# Residue changes in a nanobody against a DUF6972 domain-containing protein

## The starting design and how it sat

The target is a DUF6972 domain-containing protein from Cyanophyceae, and the binder is a 121-residue nanobody. Structures and verdicts on binding alike were computed, not measured. Numbering is sequential along each chain.

Target sequence: MQRLLQREGFVHVFNDEATMLRVAQAIIENGEFTGIIRNNERYGLYFASAIGYRIDINGSQIPLHYGEIKVTGDKYHVIPRTRPSQ

Starting nanobody sequence: QVQLQESGGGLVQPGGSLRLSCAASGRTDNPFSMSWFRQAPGKEREFVATAKVLGGRTFYADSVQGRFTVSRDNAKNTVYLQMNSLKPEDTAVYYCAILELYGGGRAHRYWGQGTQVTVSS

Predicted structure:
Amino acid sequence: MQRLLQREGFVHVFNDEATMLRVAQAIIENGEFTGIIRNNERYGLYFASAIGYRIDINGSQIPLHYGEIKVTGDKYHVIPRTRPSQ
Amino acid sequence: QVQLQESGGGLVQPGGSLRLSCAASGRTDNPFSMSWFRQAPGKEREFVATAKVLGGRTFYADSVQGRFTVSRDNAKNTVYLQMNSLKPEDTAVYYCAILELYGGGRAHRYWGQGTQVTVSS
Repeated sequence: MQRLLQREGFVHVFNDEATMLRVAQAIIENGEFTGIIRNNERYGLYFASAIGYRIDINGSQIPLHYGEIKVTGDKYHVIPRTRPSQ
Repeated sequence: QVQLQESGGGLVQPGGSLRLSCAASGRTDNPFSMSWFRQAPGKEREFVATAKVLGGRTFYADSVQGRFTVSRDNAKNTVYLQMNSLKPEDTAVYYCAILELYGGGRAHRYWGQGTQVTVSS
């Protein structure tokens, strides 16, 4: 987290692990396919309440309302975002 | 183990229709989606259509939107691809796939062996 924050200038984090798990399940049930790039399928869903925050190196926070599952090989990741990834 | 077998491919004239079937045998623990991909000679495999297991939502590649319809029959553990208004550009081997998502961020995709579709005058 600290190395990514220094390299990118920000990080995206879920509120907690329980939120991440609930977001993952909600996307599995109701998420929408948003594309496939390099064989990586993406599914996502908007949430009324913030599911996480974008935190910059100065500690400023922006609420995130979009959850995304990204399938890569034999894994998937759940990522909080502002909007579908490109 | 899950085994997928496609059927329904063949030779058809431009403007024609075909219906592909994909039968799954064996046990799927956590199926997330059932999808169709295709691969033309000398090209990379490309996405065609998907149906999510929960909610039944379907999605299509732009190149087939409005012409192809994916559907599922849970009782038969089968996914279908209805292909209408076929074009020579649709010529490819069509593969079905099942994506399973597990806890802990693990996934697995099962592939069929493919069925040839040829659209030619």

The modelled nanobody sat across a target helix (residues 20 to 30) and the neighboring strands. In CDR1, Phe32 lay against the target's Ile28 and Tyr43. In CDR2, the side chain of Lys52 hydrogen-bonded to the backbone of Ile28 and Glu29, Leu54 rested on Glu29, and Arg57 formed a salt bridge with Glu32. Phe59 and the framework's Phe47 covered Phe33. In CDR3, Leu99 met Val71, Leu101 met Ile28 and Tyr76, and Arg109 formed a salt bridge with Glu41. The backbones of Gly105 and Ala107 paired with those of the target's Tyr76 and Asp74.

Each design below altered several residues of the best one so far, called the working design.

## Ser33Arg + Leu54Ser

In CDR1, Ser33 made only slight contact with the target's Glu41 and Tyr43. In CDR2, Leu54 lay on Glu29. Changing both was predicted to strengthen binding, and the pair was carried forward. The Arg33 side chain now hydrogen-bonded to the backbone of Ile27, Ile28 and Gly31 and packed against Ile28 and Tyr43, while Ser54 had no lasting contact. The likely reason is the reach of a long, polar arginine, though the binder also shifted and the two changes were not separated.

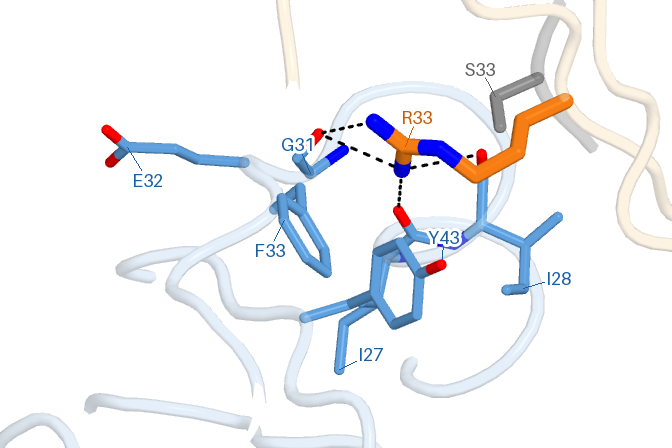
Ser33Arg, with the old side chain gray, the new one orange and target residues including Ile27, Ile28, Gly31 and Tyr43 blue; the old binder is laid onto the new pose. These views use one predicted model apiece and draw its polar contacts as dashes; the text follows the consensus of the predictions, so the two can differ.

## Phe32Ile + Ser54Pro + Arg109Leu

Phe32 now only grazed Ile28 and Glu29, and Ser54 touched nothing steadily. In CDR3, Arg109 held a salt bridge with the target's Glu41 and a hydrogen bond to Tyr43. This design was far inferior by the score, so the working design stayed as it was. The model could not place the complex reliably, which leaves no new contacts to describe. Leucine's lack of charge, which rules out the salt bridge to Glu41, probably contributed.

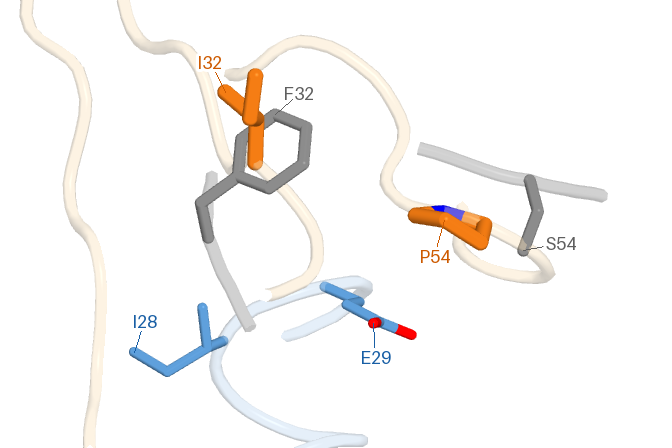
Phe32Ile and Ser54Pro near the target's Ile28 and Glu29, with the variant laid onto the earlier design's pose.

## Phe32Lys + Arg109Trp

The same two positions, 32 and 109, changed again, this time to lysine and tryptophan. The old residues had the contacts just described. The design was predicted to bind much more weakly and was dropped. Lys32 came only lightly near the target's Gln25, and Trp109 lay against Glu41 without a salt bridge. An aromatic ring can cover an acidic residue but cannot neutralize it, which may explain part of the loss.

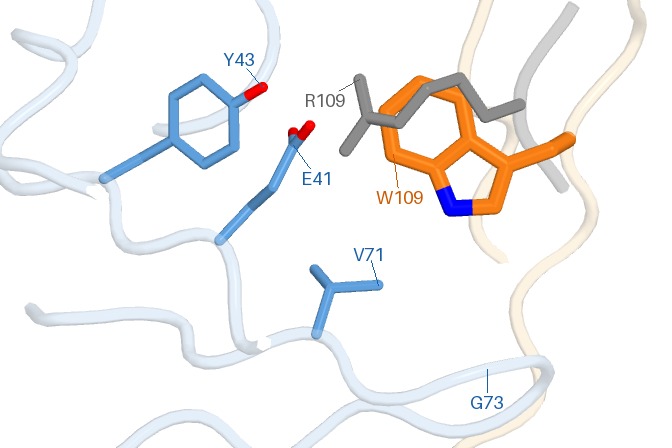
Arg109Trp beside the target's Glu41, Tyr43, Val71 and Gly73.

## Asn30Gly + Arg33Ile + Glu100Leu + Tyr102Arg

Arg33 held the backbone of Ile27, Ile28 and Gly31. Asn30 and Glu100 had no steady partner, and Tyr102 made slight contact with the target's Tyr76. Together the four changes were predicted to be severely harmful, and none was kept. No dependable arrangement of the complex emerged. Isoleucine has no polar group to replace arginine's hydrogen bonds, a plausible factor among four.

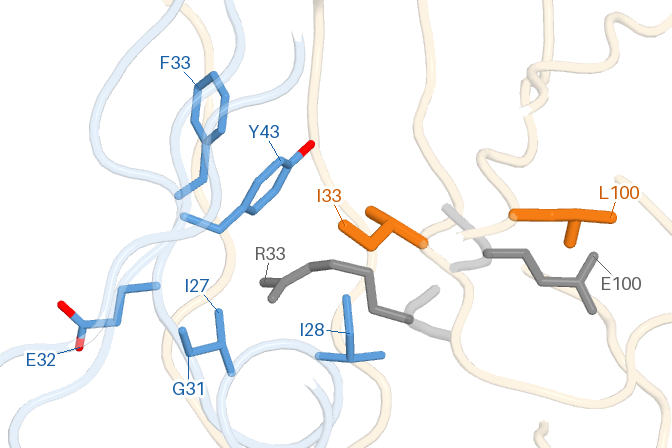
Arg33Ile and Glu100Leu near the target's Ile27, Ile28, Gly31, Glu32, Phe33 and Tyr43.

## Ser54Arg + Phe59Arg + Leu101Lys + Arg106Tyr

Ser54 was idle, and Arg106 skimmed Asp74, Lys75 and Tyr76. Phe59 packed against the target's Asn30, Gly31 and Glu32, and Leu101 against Ala24, Ile28 and Tyr76. By the score this design was far inferior, and the working design was retained. Again the complex could not be modelled with confidence. Lys101 would put a charge where leucine had met largely nonpolar surroundings, a likely cost, though Phe59Arg may have mattered as well.

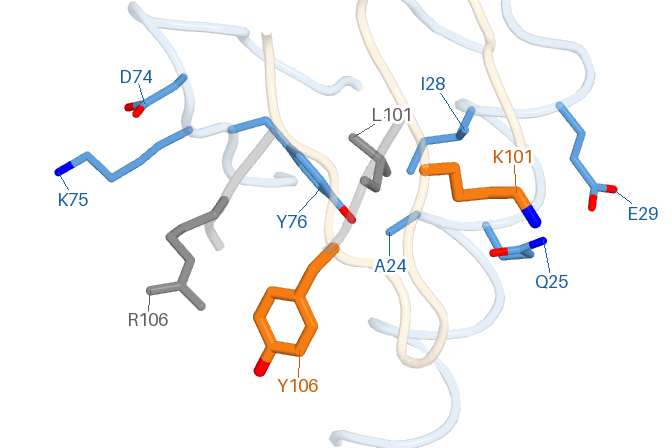
Leu101Lys and Arg106Tyr near the target's Ala24, Gln25, Ile28, Asp74, Lys75 and Tyr76.

## Gly105Leu + Ala107Ser + Arg109Ile

Gly105 and Ala107 paired through their backbones with Tyr76 and Asp74, and Arg109 bridged to Glu41. Changing all three was predicted to weaken binding, and the working design stood. Both backbone pairings survived. Leu105 also packed on Tyr76, and the Ser107 side chain hydrogen-bonded to the backbone of Gly73 and Lys75. Ile109, however, had no steady contact. The lost charge at 109 probably outweighed these gains, even though Arg33 swung over to form a salt bridge with Glu41.

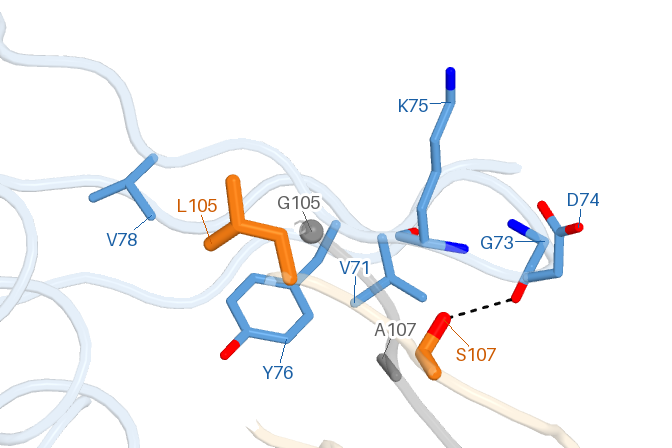
Gly105Leu and Ala107Ser along the target's Val71, Gly73, Asp74, Lys75, Tyr76 and Val78.

## Pro31Ile + Arg33Leu + Val53Trp + Tyr102Arg

Pro31 packed on the target's Gln25, Val53 on Glu29, and Arg33 held the backbone at the end of the helix. Tyr102 touched Tyr76 only lightly. This combination was predicted to bind far more weakly, so nothing was carried over. Its pose was too uncertain to read contacts from. As with isoleucine, leucine at 33 cannot make arginine's hydrogen bonds, but the other three changes could also have done harm.

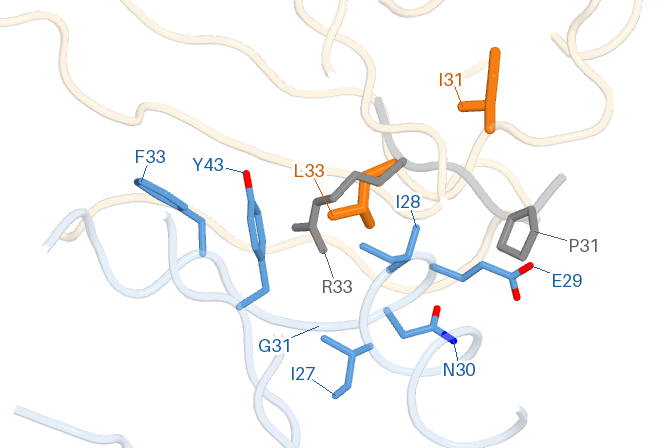
Pro31Ile and Arg33Leu near the target's Ile27, Ile28, Glu29, Gly31 and Tyr43, with the variant laid onto the earlier design's pose.

## Val53Thr + Leu101Arg + Tyr102Ile

Val53 rested on Glu29, Leu101 on Ala24, Ile28 and Tyr76, and Tyr102 was near Tyr76. The three changes together were predicted to weaken binding greatly, leaving the working design in place. The model again settled on no trustworthy pose. Arginine at 101, like lysine before it, would bring charge to a mostly nonpolar patch, which is the simplest partial explanation.

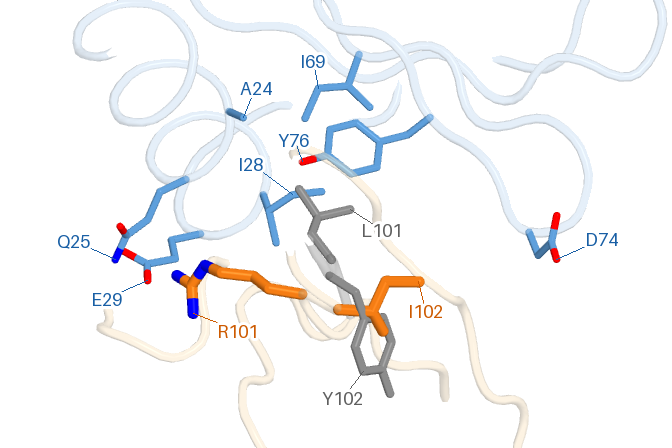
Leu101Arg and Tyr102Ile near the target's Ala24, Gln25, Ile28 and Tyr76, with the variant laid onto the earlier design's pose.

## Lys52Arg + Val53Lys + Glu100Pro + Ala107Gly

By this stage Lys52 and Glu100 had no lasting contacts. Val53 lay on Glu29, and Ala107 paired with the backbone of Asp74 and packed on Tyr76. The design was superior by the score and became the working design with all four changes. Arg52 packed on Asn30 and formed a salt bridge with Glu32. Lys53 did the same with Glu29, and its backbone paired there too. The backbone of Pro100 hydrogen-bonded to Tyr76, and Gly107 now paired with Tyr76. Positive charges facing two glutamates probably helped, but no single change can be credited.

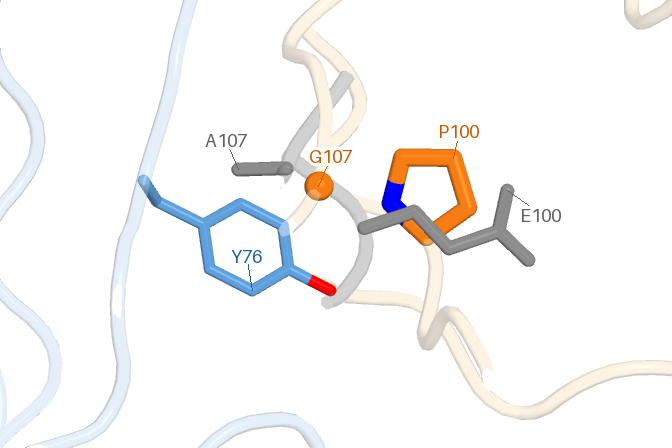
Glu100Pro and Ala107Gly beside the target's Tyr76, with the old binder laid onto the new pose.

## Ser35Asn + Gly103Pro + Arg106Val + Gly107Ser

Ser35 made slight contact with Tyr43, and Gly103 with Glu17 and Leu21. Arg106 packed on His77, and Gly107 paired with the backbone of Tyr76. These changes were predicted to be harmful, and the working design was kept. Asn35 did gain hydrogen bonds to Glu41 and Tyr43. But Val106 and Ser107 made only slight contacts, and the backbone pairings of 107 with Tyr76 and of Gly105 with Val78 disappeared. That lost pairing likely outweighed the gain at 35.

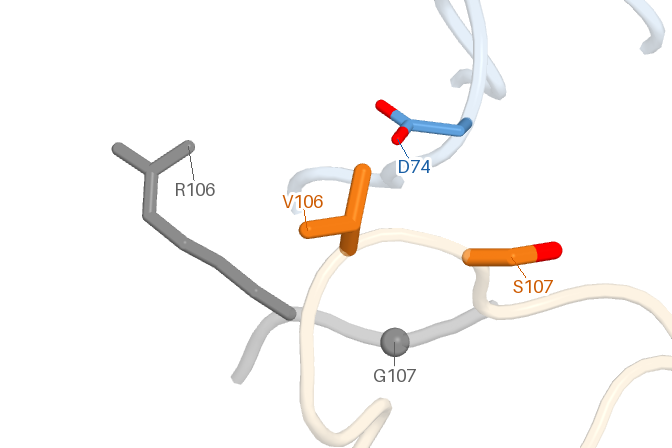
Arg106Val and Gly107Ser near the target's Asp74, with the old binder laid onto the new pose.

## Phe32Tyr + Leu99Val + Leu101Pro + Gly105Asn

Phe32 skimmed Ile28. Leu99 packed on Ile28, Tyr43, Val71 and Tyr76, Leu101 on Ala24 and Gln25, and Gly105 paired with the backbone of Val78. The design was predicted to bind far more weakly and was set aside. Tyr32 packed on Ile28 and Glu29, but Val99 kept only Tyr76, Pro101 made light contacts, and Asn105 lost its pairing. Valine's smaller side chain may simply fill less of the space among those four residues.

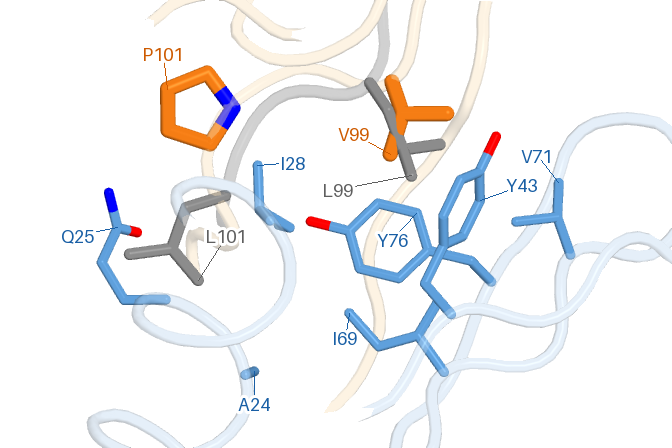
Leu99Val and Leu101Pro near the target's Ala24, Gln25, Ile28, Tyr43, Val71 and Tyr76.

## Arg52Thr + Arg106Tyr + Gly107Ile + His108Asp

Arg52 bridged to Glu32, Arg106 packed on His77, and Gly107 paired with Tyr76. The side chain of His108 hydrogen-bonded to the backbone of Asp74. Changing all four was predicted to weaken binding severely, and the working design did not move. Thr52 kept Asn30 but not the salt bridge. Tyr106 turned to Lys75, Ile107 packed on Val71 and Tyr76 without the pairing, and Asp108 had no steady contact. An acidic residue near the target's Asp74 would be expected to repel it.

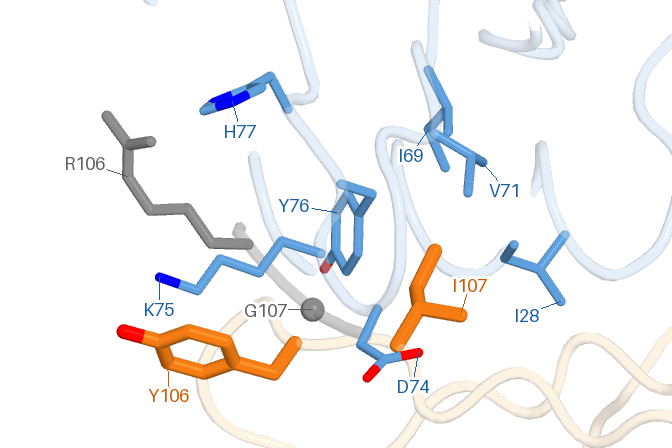
Arg106Tyr and Gly107Ile near the target's Val71, Asp74, Lys75, Tyr76 and His77.

## Ser35Arg + Lys53Leu + Leu101Phe + Gly107Met

Ser35 grazed Tyr43, Lys53 held Glu29 by charge and by backbone pairing, Leu101 packed on Ala24 and Gln25, and Gly107 paired with Tyr76. Together these changes made a design far inferior by the score, and it was not adopted. No reliable pose was obtained. Three of the changes added bulk, which may have crowded the interface, but the contacts cannot show which one mattered.

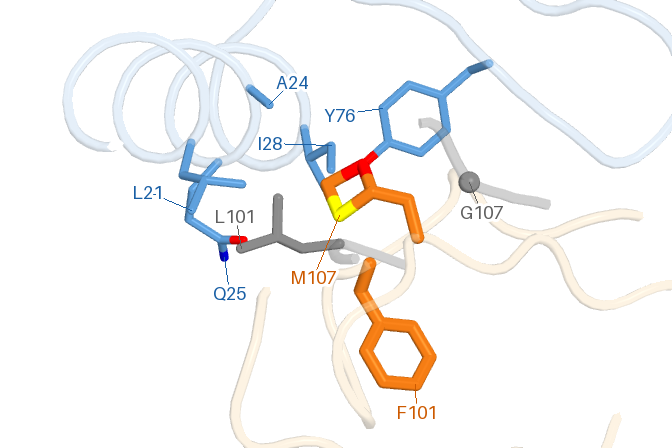
Leu101Phe and Gly107Met near the target's Leu21, Ala24, Gln25, Ile28 and Tyr76.

## Pro31Ala + Gly55Asn + His108Asn

Pro31 packed on Gln25 and Glu29, Gly55 touched nothing steadily, and His108 held Asp74. The design was predicted to be strongly harmful, so the working design remained. Ala31 and Asn55 had no lasting contacts, and Asn108 only brushed Asp74, Lys75 and Tyr76. Lys53 also lost its packing and backbone pairing with Glu29. Alanine's smaller side chain, too short of surface to replace proline's packing, is one possible cause.

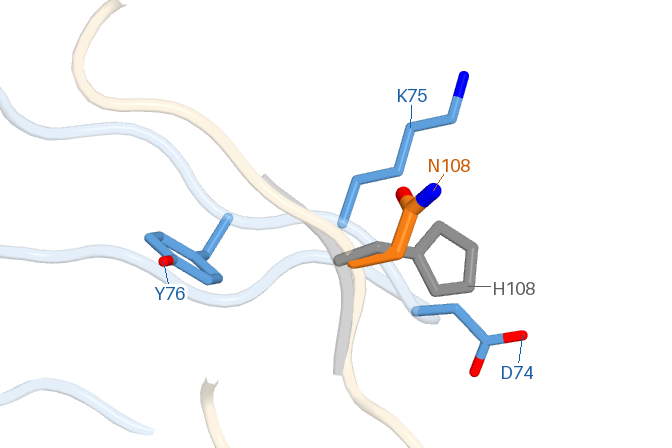
His108Asn near the target's Asp74, Lys75 and Tyr76.

## Arg106Tyr + His108Ile

Arg106 packed on His77, and His108 hydrogen-bonded to the backbone of Asp74. This pair was predicted to be harmless: binding came out about the same, and the working design was left unchanged. Tyr106 still packed on His77, while Ile108 touched Asp74 and Tyr76 only lightly. The histidine's hydrogen bond therefore seems to have counted for little, and an aromatic ring could stand in for arginine against His77.

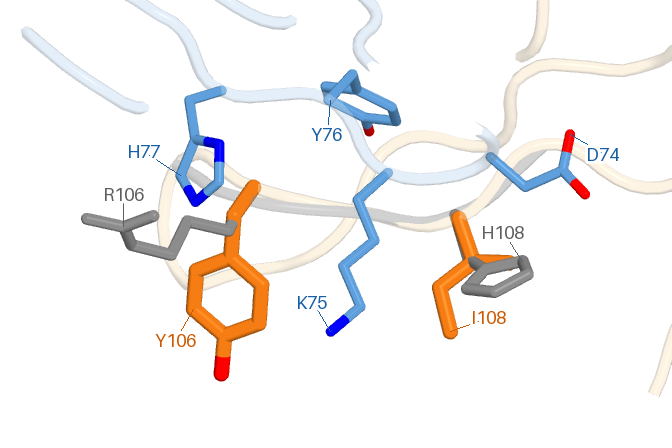
Arg106Tyr and His108Ile near the target's Asp74, Lys75, Tyr76 and His77.

## Asn30Gly + Gly55Asn + His108Asn

Two of these changes, at 55 and 108, had already appeared alongside Pro31Ala; here Pro31 stayed and Asn30 changed instead. Asn30 and Gly55 had no steady contacts, and His108 held Asp74. The design was predicted to bind more tightly and became the working design with all three changes. Gly30 and Asn55 remained without contacts, and Asn108 touched its neighbors lightly. Ser35 gained a hydrogen bond to Tyr43, but Tyr102 lost its contacts with Tyr76, so the contacts do not really explain the gain. The comparison does suggest that Pro31Ala caused the earlier loss, unless Asn30Gly made up for the other two.

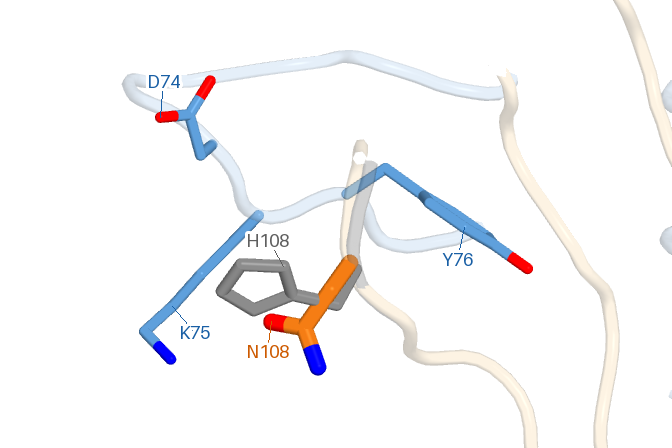
His108Asn near the target's Asp74, Lys75 and Tyr76.

## Phe32Leu + Arg33Ser + Leu101Glu + Arg109Lys

Phe32 and Leu101 had their earlier contacts, and Arg33 still held the helix end. Arg109 now formed salt bridges with Glu41 and Asp74, and its side chain hydrogen-bonded to the backbone of Asn39 and Gly73. The design was predicted to weaken binding greatly and was rejected. Leu32 packed on Ile28 and Tyr43, Ser33 reached only Tyr43, and Glu101 made slight contacts. Lys109 kept Glu41 but lost the Asp74 salt bridge and the side-chain hydrogen bonds. Lysine matches arginine's charge but not its hydrogen-bonding capacity, a probable part of the loss.

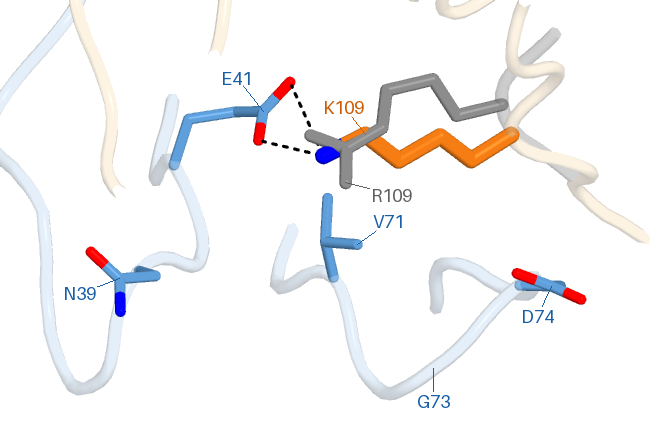
Arg109Lys near the target's Asn39, Glu41, Val71, Gly73 and Asp74.

## Lys53Leu + Gly104Pro + Gly105Ser

Lys53 held Glu29, Gly104 lightly touched Met20 and Leu21, and Gly105 paired with the backbone of Val78. This design was far inferior by the score, and the working design stood. Leu53 kept the packing and backbone pairing with Glu29 but not the salt bridge. Pro104 and Ser105 had no steady contacts, so the pairing with Val78 was gone. Losing both the charge at 53 and the pairing at 105 probably hurt, in proportions that cannot be separated.

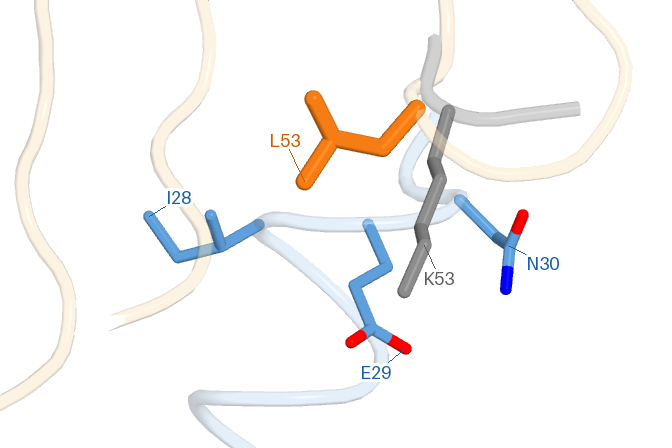
Lys53Leu near the target's Ile28, Glu29 and Asn30.

## The best design

The best design overall was the one completed by Asn30Gly + Gly55Asn + His108Asn. It also carried Ser33Arg, Leu54Ser, Lys52Arg, Val53Lys, Glu100Pro and Ala107Gly. It was predicted to bind far more tightly than the starting nanobody, with a confidently modelled interface.

Final nanobody sequence: QVQLQESGGGLVQPGGSLRLSCAASGRTDGPFRMSWFRQAPGKEREFVATARKSNGRTFYADSVQGRFTVSRDNAKNTVYLQMNSLKPEDTAVYYCAILPLYGGGRGNRYWGQGTQVTVSS

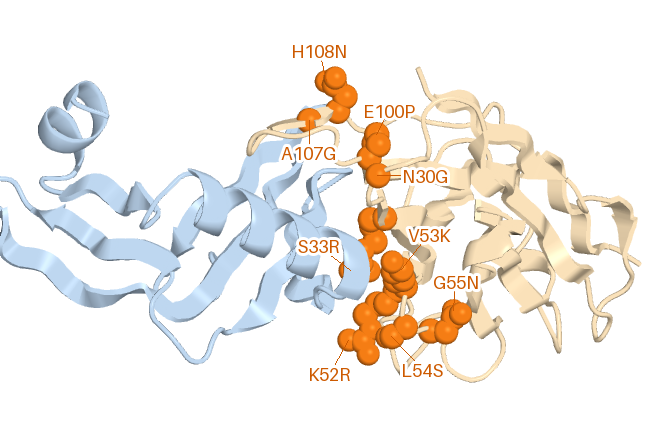
The whole final complex, with the target pale blue, the binder pale orange and the side chains that differ from the start shown as orange spheres.

## What this target wants from a binder

The predictions favor arginine at two positions. Arg109 faces the target's Glu41 and Asp74, and leucine, tryptophan, isoleucine and lysine all appeared there only in poorer designs. Arg33 holds the backbone at the helix end, where isoleucine, leucine and serine fared no better. Lysine at 53 suits Glu29, and Arg52 lies against Asn30 close to Glu32.

Between these charges, the predictions favor leucine at 99 and 101, against Ile28, Val71, Tyr76 and Ala24. Charged residues, proline and phenylalanine at 101 all came with large losses. Phe32 and Pro31 also look worth keeping, though the contacts of Phe32 do not show why.

In CDR3, glycine at 105 and 107 goes with backbone pairing to the target's strand, and larger residues there accompanied losses. Proline was accepted at 100 but not in the designs that placed it at 101, 103 or 104. Position 108 tolerated asparagine and isoleucine, whereas aspartate, near the target's Asp74, is best avoided. Position 106 accepted tyrosine in one design.

Most of these changes were made in company, so each lesson is a likelihood, not an isolated effect.